The target is an ASCH domain-containing protein.

Target sequence: MKYNMNLNNGPFKSIKNGTKVIELRLNDEKRKLLKVGDEIEFTNRDTNEKLLVDIINLYNYASFDELYKHFDKIEMGYTADEVADPKDMETYYSKEEQEKYGVLGIKIKVKSRR

Starting nanobody, numbered sequentially: QWQLVESGGGLVQAGGSLRLSCTASGFTFSSHAMGWYRQTAGNEREWVAFIYRGGSTNYADSVKGRFTISRDNAKNTVYLQMNSLKPEDTAVYYCAAEAPPGDGVDDGRGRYWGQGTPVTVSS

Co-folded model of the target and the binder:
Amino acid sequence: MKYNMNLNNGPFKSIKNGTKVIELRLNDEKRKLLKVGDEIEFTNRDTNEKLLVDIINLYNYASFDELYKHFDKIEMGYTADEVADPKDMETYYSKEEQEKYGVLGIKIKVKSRR
Amino acid sequence: QWQLVESGGGLVQAGGSLRLSCTASGFTFSSHAMGWYRQTAGNEREWVAFIYRGGSTNYADSVKGRFTISRDNAKNTVYLQMNSLKPEDTAVYYCAAEAPPGDGVDDGRGRYWGQGTPVTVSS
């Protein structure tokens, strides 16, 4: 299956550059459909550039507090001079939403080549 | 509640300069990445520049070398220095804030917008 998802410009560029390999989402009804081997076409919602990736793995956790314990900050899209804090994700997804749906780490690989 | 207030827009002749400011309140400014966007009538907003909370920057190709984004966390303010302005830079300029890594996007989440400041570059 091929899914369409949007990204903000920052994470889009980090995925395109190969430094961010873990996309962070709620495990909402749309995300529950994802399977390893599916494709995602990301659209940079600020530039409309598109990027095709493969889903390499899917990781379910109860919260971003728990998810952040399992991945390196660079993989999640932080720069080396940033401190990774799971509270950053509350800007996107409230604690109530995280408790309701759970959270999903999506391991991706840019596929526009080899 | 949270607020982003842009200022510094106005009318300037081609080749001139303007400095835009965006002052934040109601959230922890230092924990957010900041961006500048612009919009002309009838078009979607166009990304202009982005600054991570650690200070790294990115620019749209159309403004590289002419525009500089910077931030002052002590003043909760992000700036856009716009030099060598061209008529095609005419737009309403918007400030935006995003927490890194910036992933929760399908319904506009995790981004705060200012009200915009108009910039007109005349020939």
């Amino acid at each position: 299956m091929k899914y369409n998802m949007n990204l903000n410009n920052g994470p889009f560029k980090s995925i395109k550059n190969g430094t961010k390999v873990i996309e962070l989402r709620l495990n909402d009804e749309k995300r529950k459909l994802l399977k390893v081997g599916d494709e995602i076409e990301f659209t940079n919602r600020d530039t409309n550039e598109k990027l095709l990736v493969d889903i390499i793995n899917l990781y379910n956790y109860a919260s971003f507090d728990e998810l952040y314990k399992h991945f390196d900050k660079i993989e999640m899209g932080y720069t080396a001079d940033e401190v990774a804090d799971p509270k950053d994700m509350e800007t996107y997804y409230s604690k109530e939403e995280q408790e309701k749906y759970g959270v999903l780490g999506i391991k991706i690989k840019v596929k526009s080549r080899r | 509640q949270w607020q982003l207030v842009e200022s510094g827009g106005g009318l300037v002749q081609a080749g001139g300069s303007l400095r835009l400011s965006c002052t934040a309140s109601g959230f922890t400014f230092s924990s957010h990445a900041m961006g500048w966007y612009r919009q002309t009538a009838g078009n979607e907003r166009e990304w202009v520049a982005f600054i991570y909370r650690g200070g790294s920057t990115n620019y749209a190709d159309s403004v590289k070398g002419r525009f500089t984004i910077s931030r002052d966390n002590a003043k909760n303010t992000v700036y856009l220095q716009m030099n060598s302005l061209k008529p095609e830079d005419t737009a309403v300029y918007y400030c935006a804030a995003e927490a890194p890594p910036g992933d929760g996007v399908d319904d506009g989440r995790g981004r705060y917008w200012g009200q915009g400041t108009p910039v007109t570059v005349s020939s």

All structures and outcomes here come from comparing computed predictions, not from measurements.

## Variant 1

Problem: In the binder's CDR3 loop, Glu98 hydrogen-bonds to target Asn8, and Asp103 salt-bridges target Lys20. Would E98I/D103V tighten or loosen the grip?

Solution: Loosen it, by prediction. No reliable pose emerges to explain why, and the starting design remains the template, our best so far.

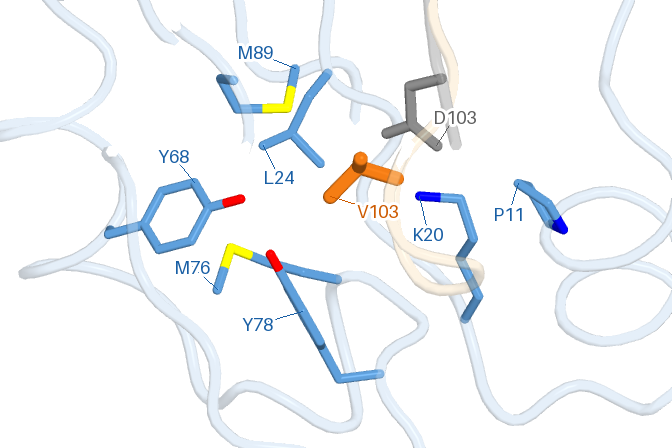
D103V is shown with target Lys20 and Leu24 (old side chain gray, new orange, target blue). These views use one predicted model apiece and draw its polar contacts as dashes; only those that persist from model to model count as bonds in the text.

## Variant 2

Problem: Asn58 in CDR2 lacks a steady partner, while Val105 in CDR3 touches target Asn8 and Arg45. How does N58D/V105P fare against the template?

Solution: Far better, as modelled. Asp58 salt-bridges target Lys13, and Pro105 lies against target Tyr92 and Tyr93. Charge pairing and a stiffer loop may both help. This becomes the template.

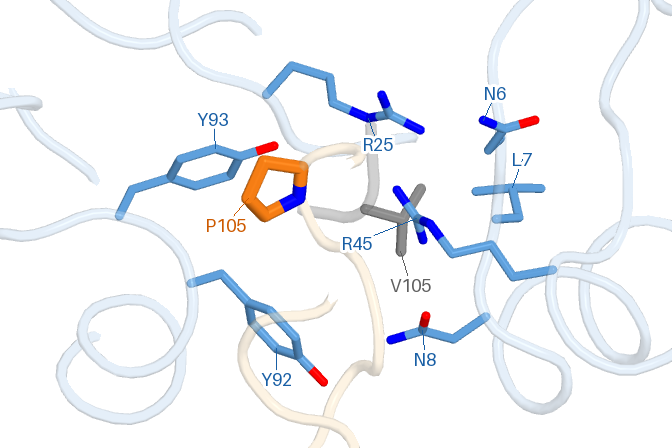
V105P is shown with target Arg45, Tyr92 and Tyr93.

## Variant 3

Problem: In CDR3, Ala99 rests on target Thr91 and Tyr92, which Gly110 grazes. Does A99V/G110P strengthen the hold?

Solution: No, predicted binding gets much weaker. The pose is uncertain, so crowding or backbone strain is only a guess.

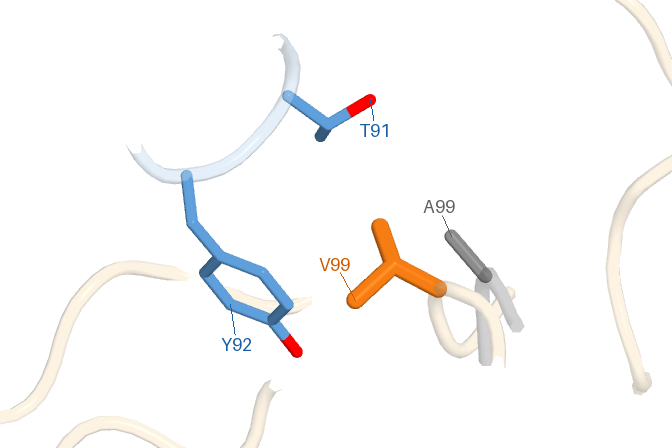
A99V appears with target Thr91 and Tyr92.

## Variant 4

Problem: Gly54 in CDR2 skims target Asp81 and Glu82, as Gly110 does Thr91 and Tyr92. Could G54V/G110N cost some grip?

Solution: Yes, the computed grip loosens. Val54 meets target Asp81 and Asn110 reaches target Asn8 and Arg45, but binder Tyr52, Arg53 and Ser56 lose contacts, suggesting a displaced CDR2.

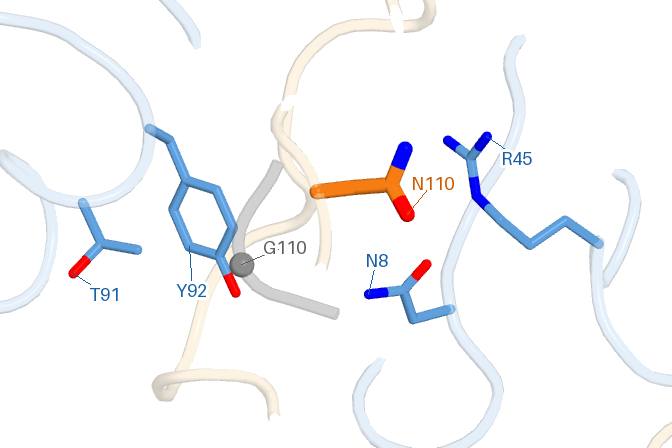
G110N appears with target Asn8 and Arg45.

## Variant 5

Problem: The backbone of CDR2's Ser56 hydrogen-bonds to target Asp81, while Gly110 makes little contact. Is binding better with S56H/G110E?

Solution: No, it is predicted to be worse. His56 bonds to target Asp81, and Glu110 reaches target Asn8 and Arg45. Position 110 may need glycine's flexibility, though it never changes alone.

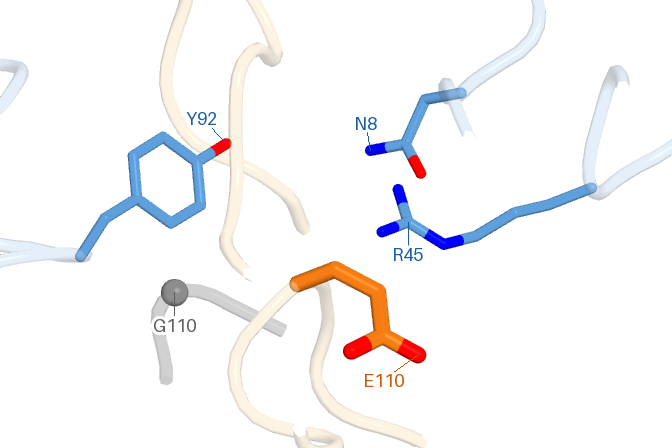
G110E is shown near target Asn8 and Arg45, with the old binder overlaid on the new pose.

## Variant 6

Problem: Ala33 in CDR1 has no steady contact, and the backbone of CDR3's Gly102 bonds to target Asn8. Would A33W/G102S tighten or loosen the grip?

Solution: Tighten it, by prediction. Trp33 covers target Pro11 and hydrogen-bonds to Glu82, while Ser102 bonds to target Glu23. Both plausibly fill unused space with a hydrogen-bond donor, and both join the template.

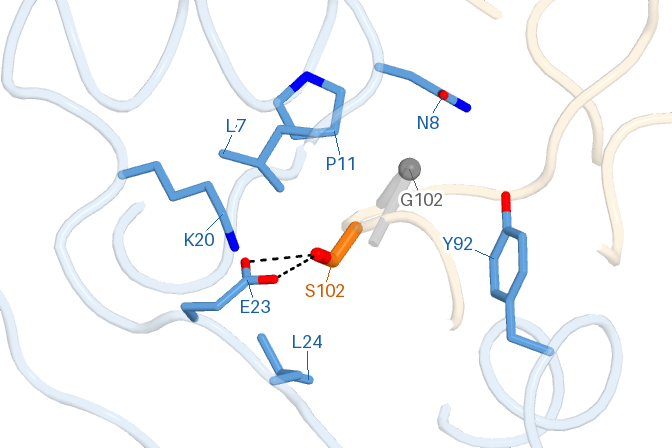
G102S is shown with target Asn8 and Glu23.

## Variant 7

Problem: Ser102 bonds to target Glu23, and CDR3's Tyr112 brushes target Thr91. How does S102E/Y112T fare?

Solution: Worse, as modelled. Glu102 pairs with target Lys20 but sits near Glu23, and Thr112 has no steady partner. Repulsion between the acids may outweigh the new salt bridge.

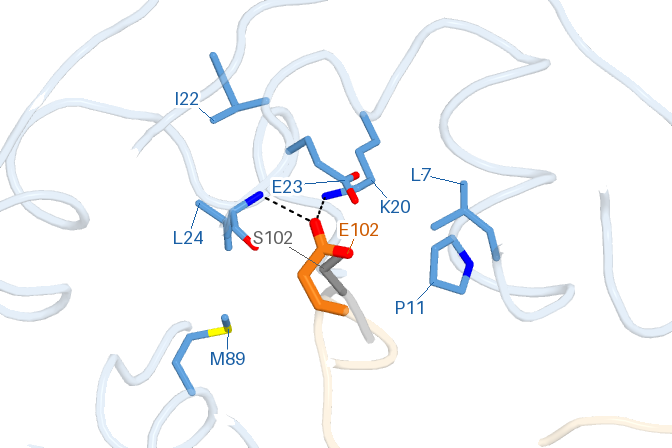
S102E appears with target Lys20 and Glu23.

## Variant 8

Problem: Arg53 in CDR2 salt-bridges target Glu82 and Asp88, while Pro100 in CDR3 touches target Tyr78 and Asp88. Does R53H/P100K strengthen the hold?

Solution: No, expected binding gets much weaker. His53 hardly reaches target Glu82. Lys100 pairs with that acid but probably cannot replace arginine's two bridges.

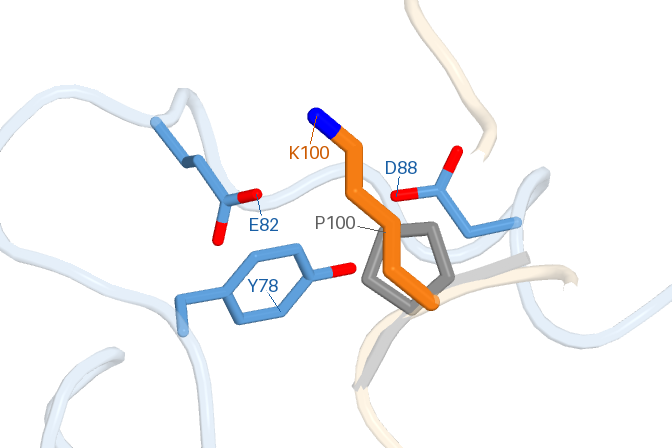
P100K is shown with target Tyr78, Glu82 and Asp88.

## Variant 9

Problem: Trp33 contacts target Pro11 and Glu82, and Tyr112 grazes target Thr91. Could W33Y/Y112Q cost some grip?

Solution: Yes, the predicted grip loosens greatly. Tyr33 keeps target Glu82 but loses Pro11, and Gln112 finds no steady contact. Tryptophan's broader ring may matter, though either mutation could be responsible.

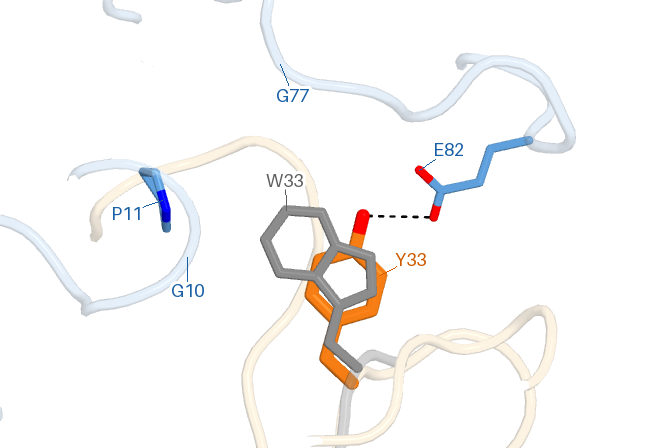
W33Y appears with target Pro11 and Glu82.

## Variant 10

Problem: Ser102 bonds to target Glu23. Asp103, near that same acid, now salt-bridges target Arg45. Is binding better with S102G/D103I?

Solution: No, it is computed to be about the same, so the template stays. Ile103 nestles against target Met89, Tyr92 and Tyr93, perhaps offsetting lost polar bonds with hydrophobic contact.

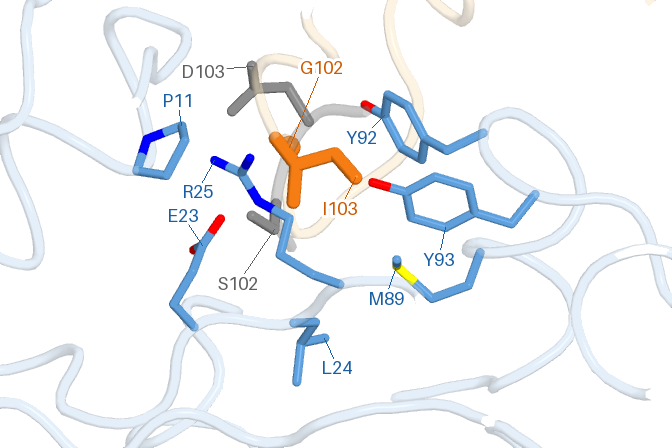
S102G/D103I is shown with target Glu23, Met89 and Tyr92.

## Variant 11

Problem: In CDR3, Pro101 sits among target Leu24, Met76, Gly77, Tyr78 and Met89, and Arg109 salt-bridges target Glu97. Would P101L/R109K tighten or loosen the grip?

Solution: Neither, the prediction suggests. Leu101 keeps most of those neighbors, as befits another nonpolar residue. Lys109 loses the bridge, which may be dispensable.

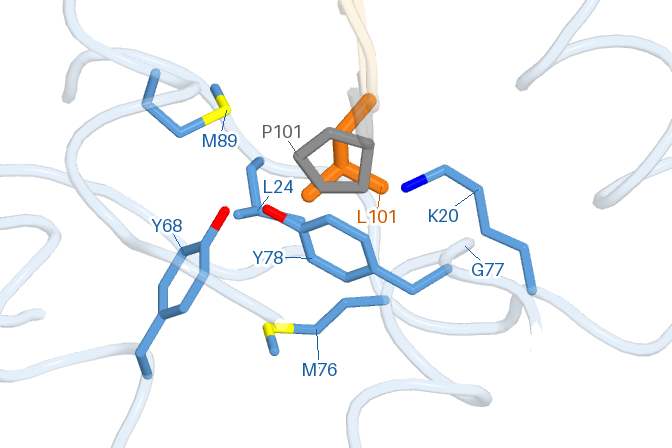
P101L appears with target Met76, Tyr78 and Met89.

## Variant 12

Problem: Tyr52 in CDR2 leans on target Thr79, and Asp103 pairs with target Arg45. How does Y52T/D103K fare?

Solution: Far worse, as modelled. Thr52 scarcely reaches the target, and Lys103 lands near target Arg25 and Arg45. Lost packing and charge repulsion are both plausible causes.

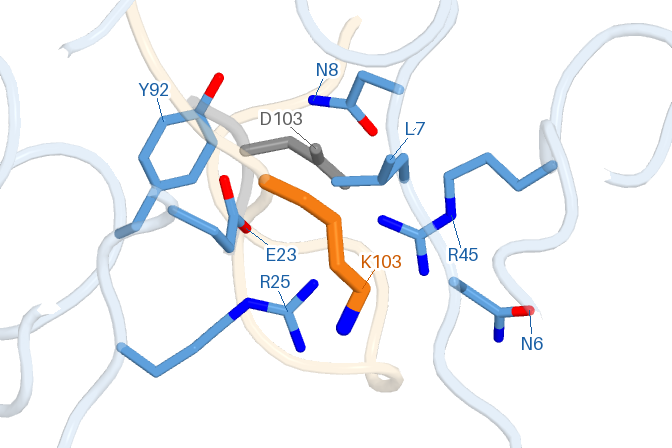
D103K is shown with target Arg25 and Arg45.

## Variant 13

Problem: Trp33 touches target Pro11 and Glu82, while CDR3's Asp106 salt-bridges target Arg25. Does W33N/D106I strengthen the hold?

Solution: No, predicted binding weakens sharply. There is no trustworthy pose, but removing both a large ring and a charge pair may be too costly.

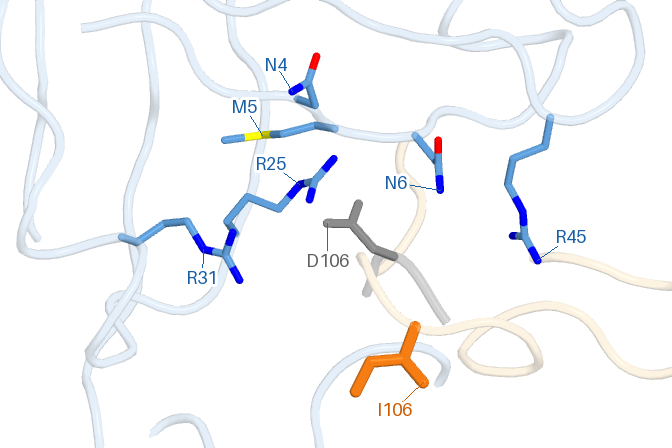
D106I appears with target Arg25 and Arg31.

## Variant 14

Problem: Gly104 in CDR3 skims target Arg25, Arg45, Tyr92 and Tyr93, and Asp106 pairs with that Arg25. Could G104L/D106W cost some grip?

Solution: Yes, the modelled grip loosens. Leu104 only grazes the tyrosines, and Trp106 lies against target Arg31. This probably fails to repay the lost salt bridge and the hydrogen bonds lost by binder Ser102 and Asp103.

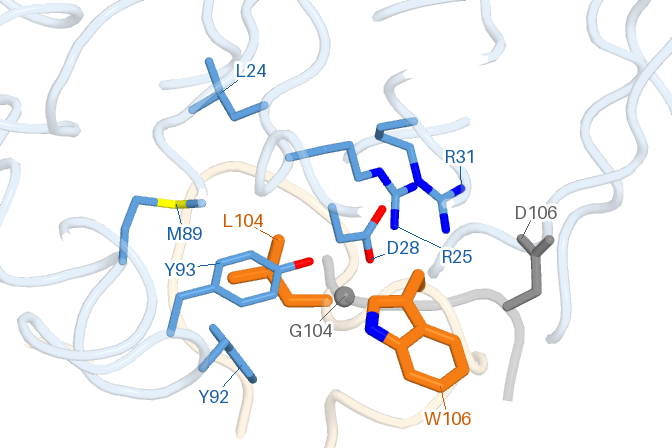
G104L/D106W is shown near target Arg25, Arg31 and Tyr93, with the old binder overlaid on the new pose.

## Variant 15

Problem: Asp103 and Arg109 salt-bridge target Arg45 and Glu97, respectively. Is binding better with D103I/R109K?

Solution: No, about the same is predicted. Lys109 keeps its bridge, and Ile103 meets target Arg25, Tyr92 and Tyr93, apparently trading charge pairing for packing again.

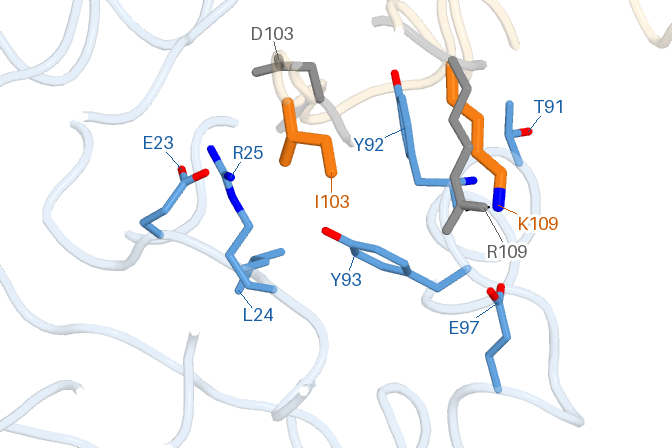
D103I/R109K appears with target Arg25, Tyr92 and Glu97.

## Variant 16

Problem: Ser102 bonds to target Glu23, and Arg109 to target Glu97 and the Tyr92 backbone. Would S102I/R109K tighten or loosen the grip?

Solution: Loosen it, by prediction. Those bonds vanish as Ile102 touches target Lys20 and Gly77, and Lys109 touches target Tyr92. Since R109K is tolerated in other pairings, suspicion falls on the bulky isoleucine.

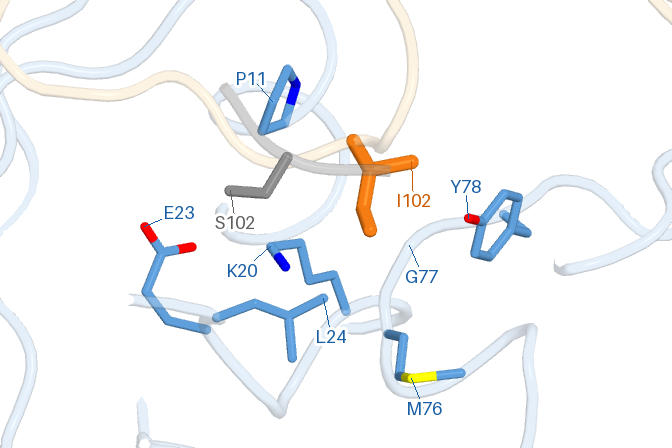
S102I is shown with target Lys20, Glu23 and Gly77.

## Variant 17

Problem: Pro100 rests on target Tyr78 and Asp88, while Arg109 pairs with target Glu97. How does P100H/R109H fare?

Solution: Worse, as computed. His100 contacts target Asp88, Met89 and Tyr92, and His109 forms no salt bridge. Binder Glu98 and Ala99 lose hydrogen bonds, hinting that proline shapes the loop.

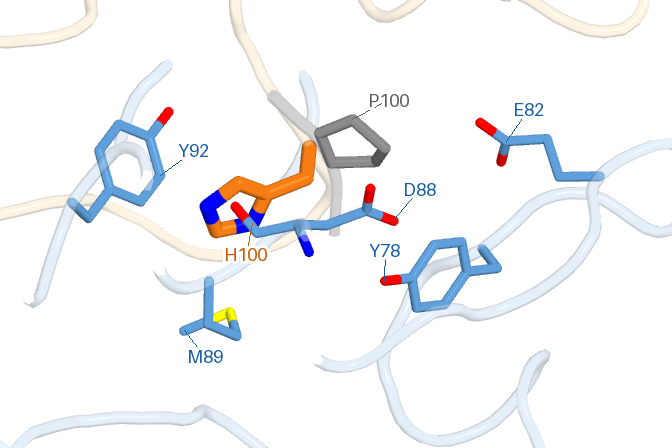
P100H appears with target Tyr78, Asp88 and Tyr92.

## Variant 18

Problem: Glu98 and Ser102 hydrogen-bond to target Asn8 and Glu23, respectively. Does E98F/S102R strengthen the hold?

Solution: No, expected binding gets much weaker. Phe98 touches target Asn8 without that bond, and Arg102 meets target Pro11, which binder Trp33 loses. Both newcomers may be too large.

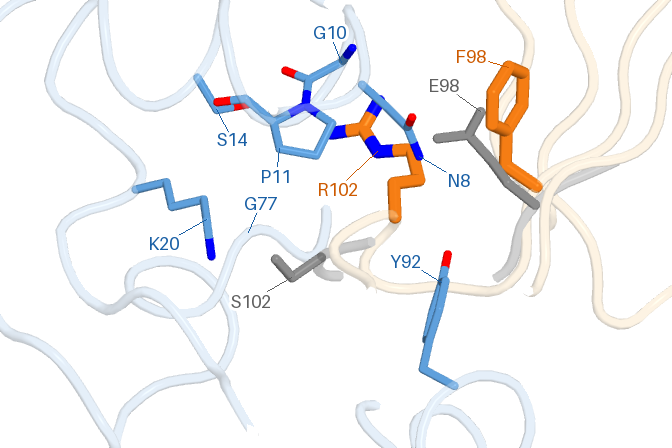
E98F/S102R is shown with target Asn8 and Pro11.

## Variant 19

Problem: Gly104 makes only glancing contacts. CDR3's Arg111 salt-bridges target Asp46 but lies near target Arg45. Could G104F/R111K cost some grip?

Solution: No, the predicted grip tightens. Phe104 rests on target Tyr93, and Lys111 keeps the bridge without approaching target Arg45 so closely. Aromatic packing, reduced repulsion or both may help. This becomes the template.

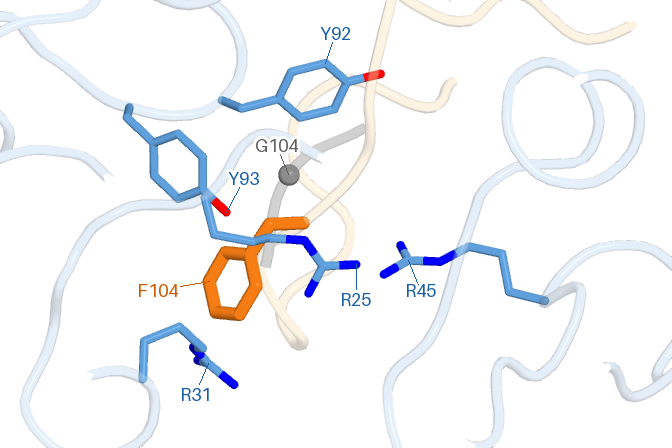
G104F appears with target Arg45 and Tyr93.

## What the target wants

The best design overall carries A33W/N58D/G102S/G104F/V105P/R111K and is predicted to bind far better than the start.

Final sequence: QWQLVESGGGLVQAGGSLRLSCTASGFTFSSHWMGWYRQTAGNEREWVAFIYRGGSTDYADSVKGRFTISRDNAKNTVYLQMNSLKPEDTAVYYCAAEAPPSDFPDDGRGKYWGQGTPVTVSS

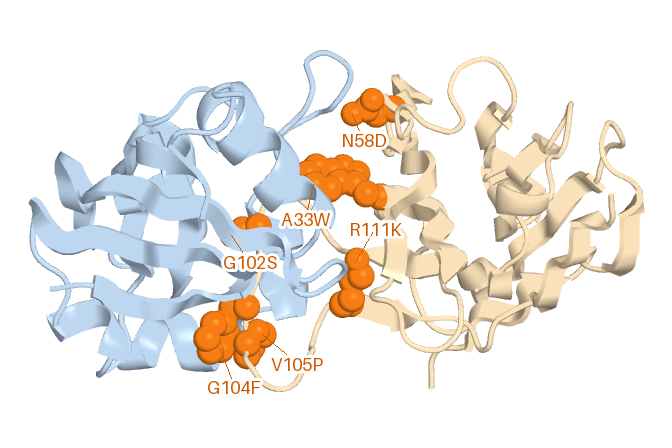
The final complex shows the target in pale blue, the binder in pale orange and the mutated side chains as orange spheres.

The predictions favor matched charges: binder Arg53 against target Glu82 and Asp88, Asp58 against target Lys13, and Lys111 against target Asp46. They also favor rings: Trp33 beside target Gly10 and Glu82, Pro100 on target Tyr78, and Phe104 and Pro105 on the target's Tyr92–Tyr93 patch. Binder Tyr52, Glu98, Ala99 and Asp106 seem worth keeping, while Leu101, Ile103 and Lys109 appear tolerable.

They disfavor bulk at binder position 102, a positive charge at 103 and replacing Gly110. Because all mutations come in pairs, each single-position preference remains an inference.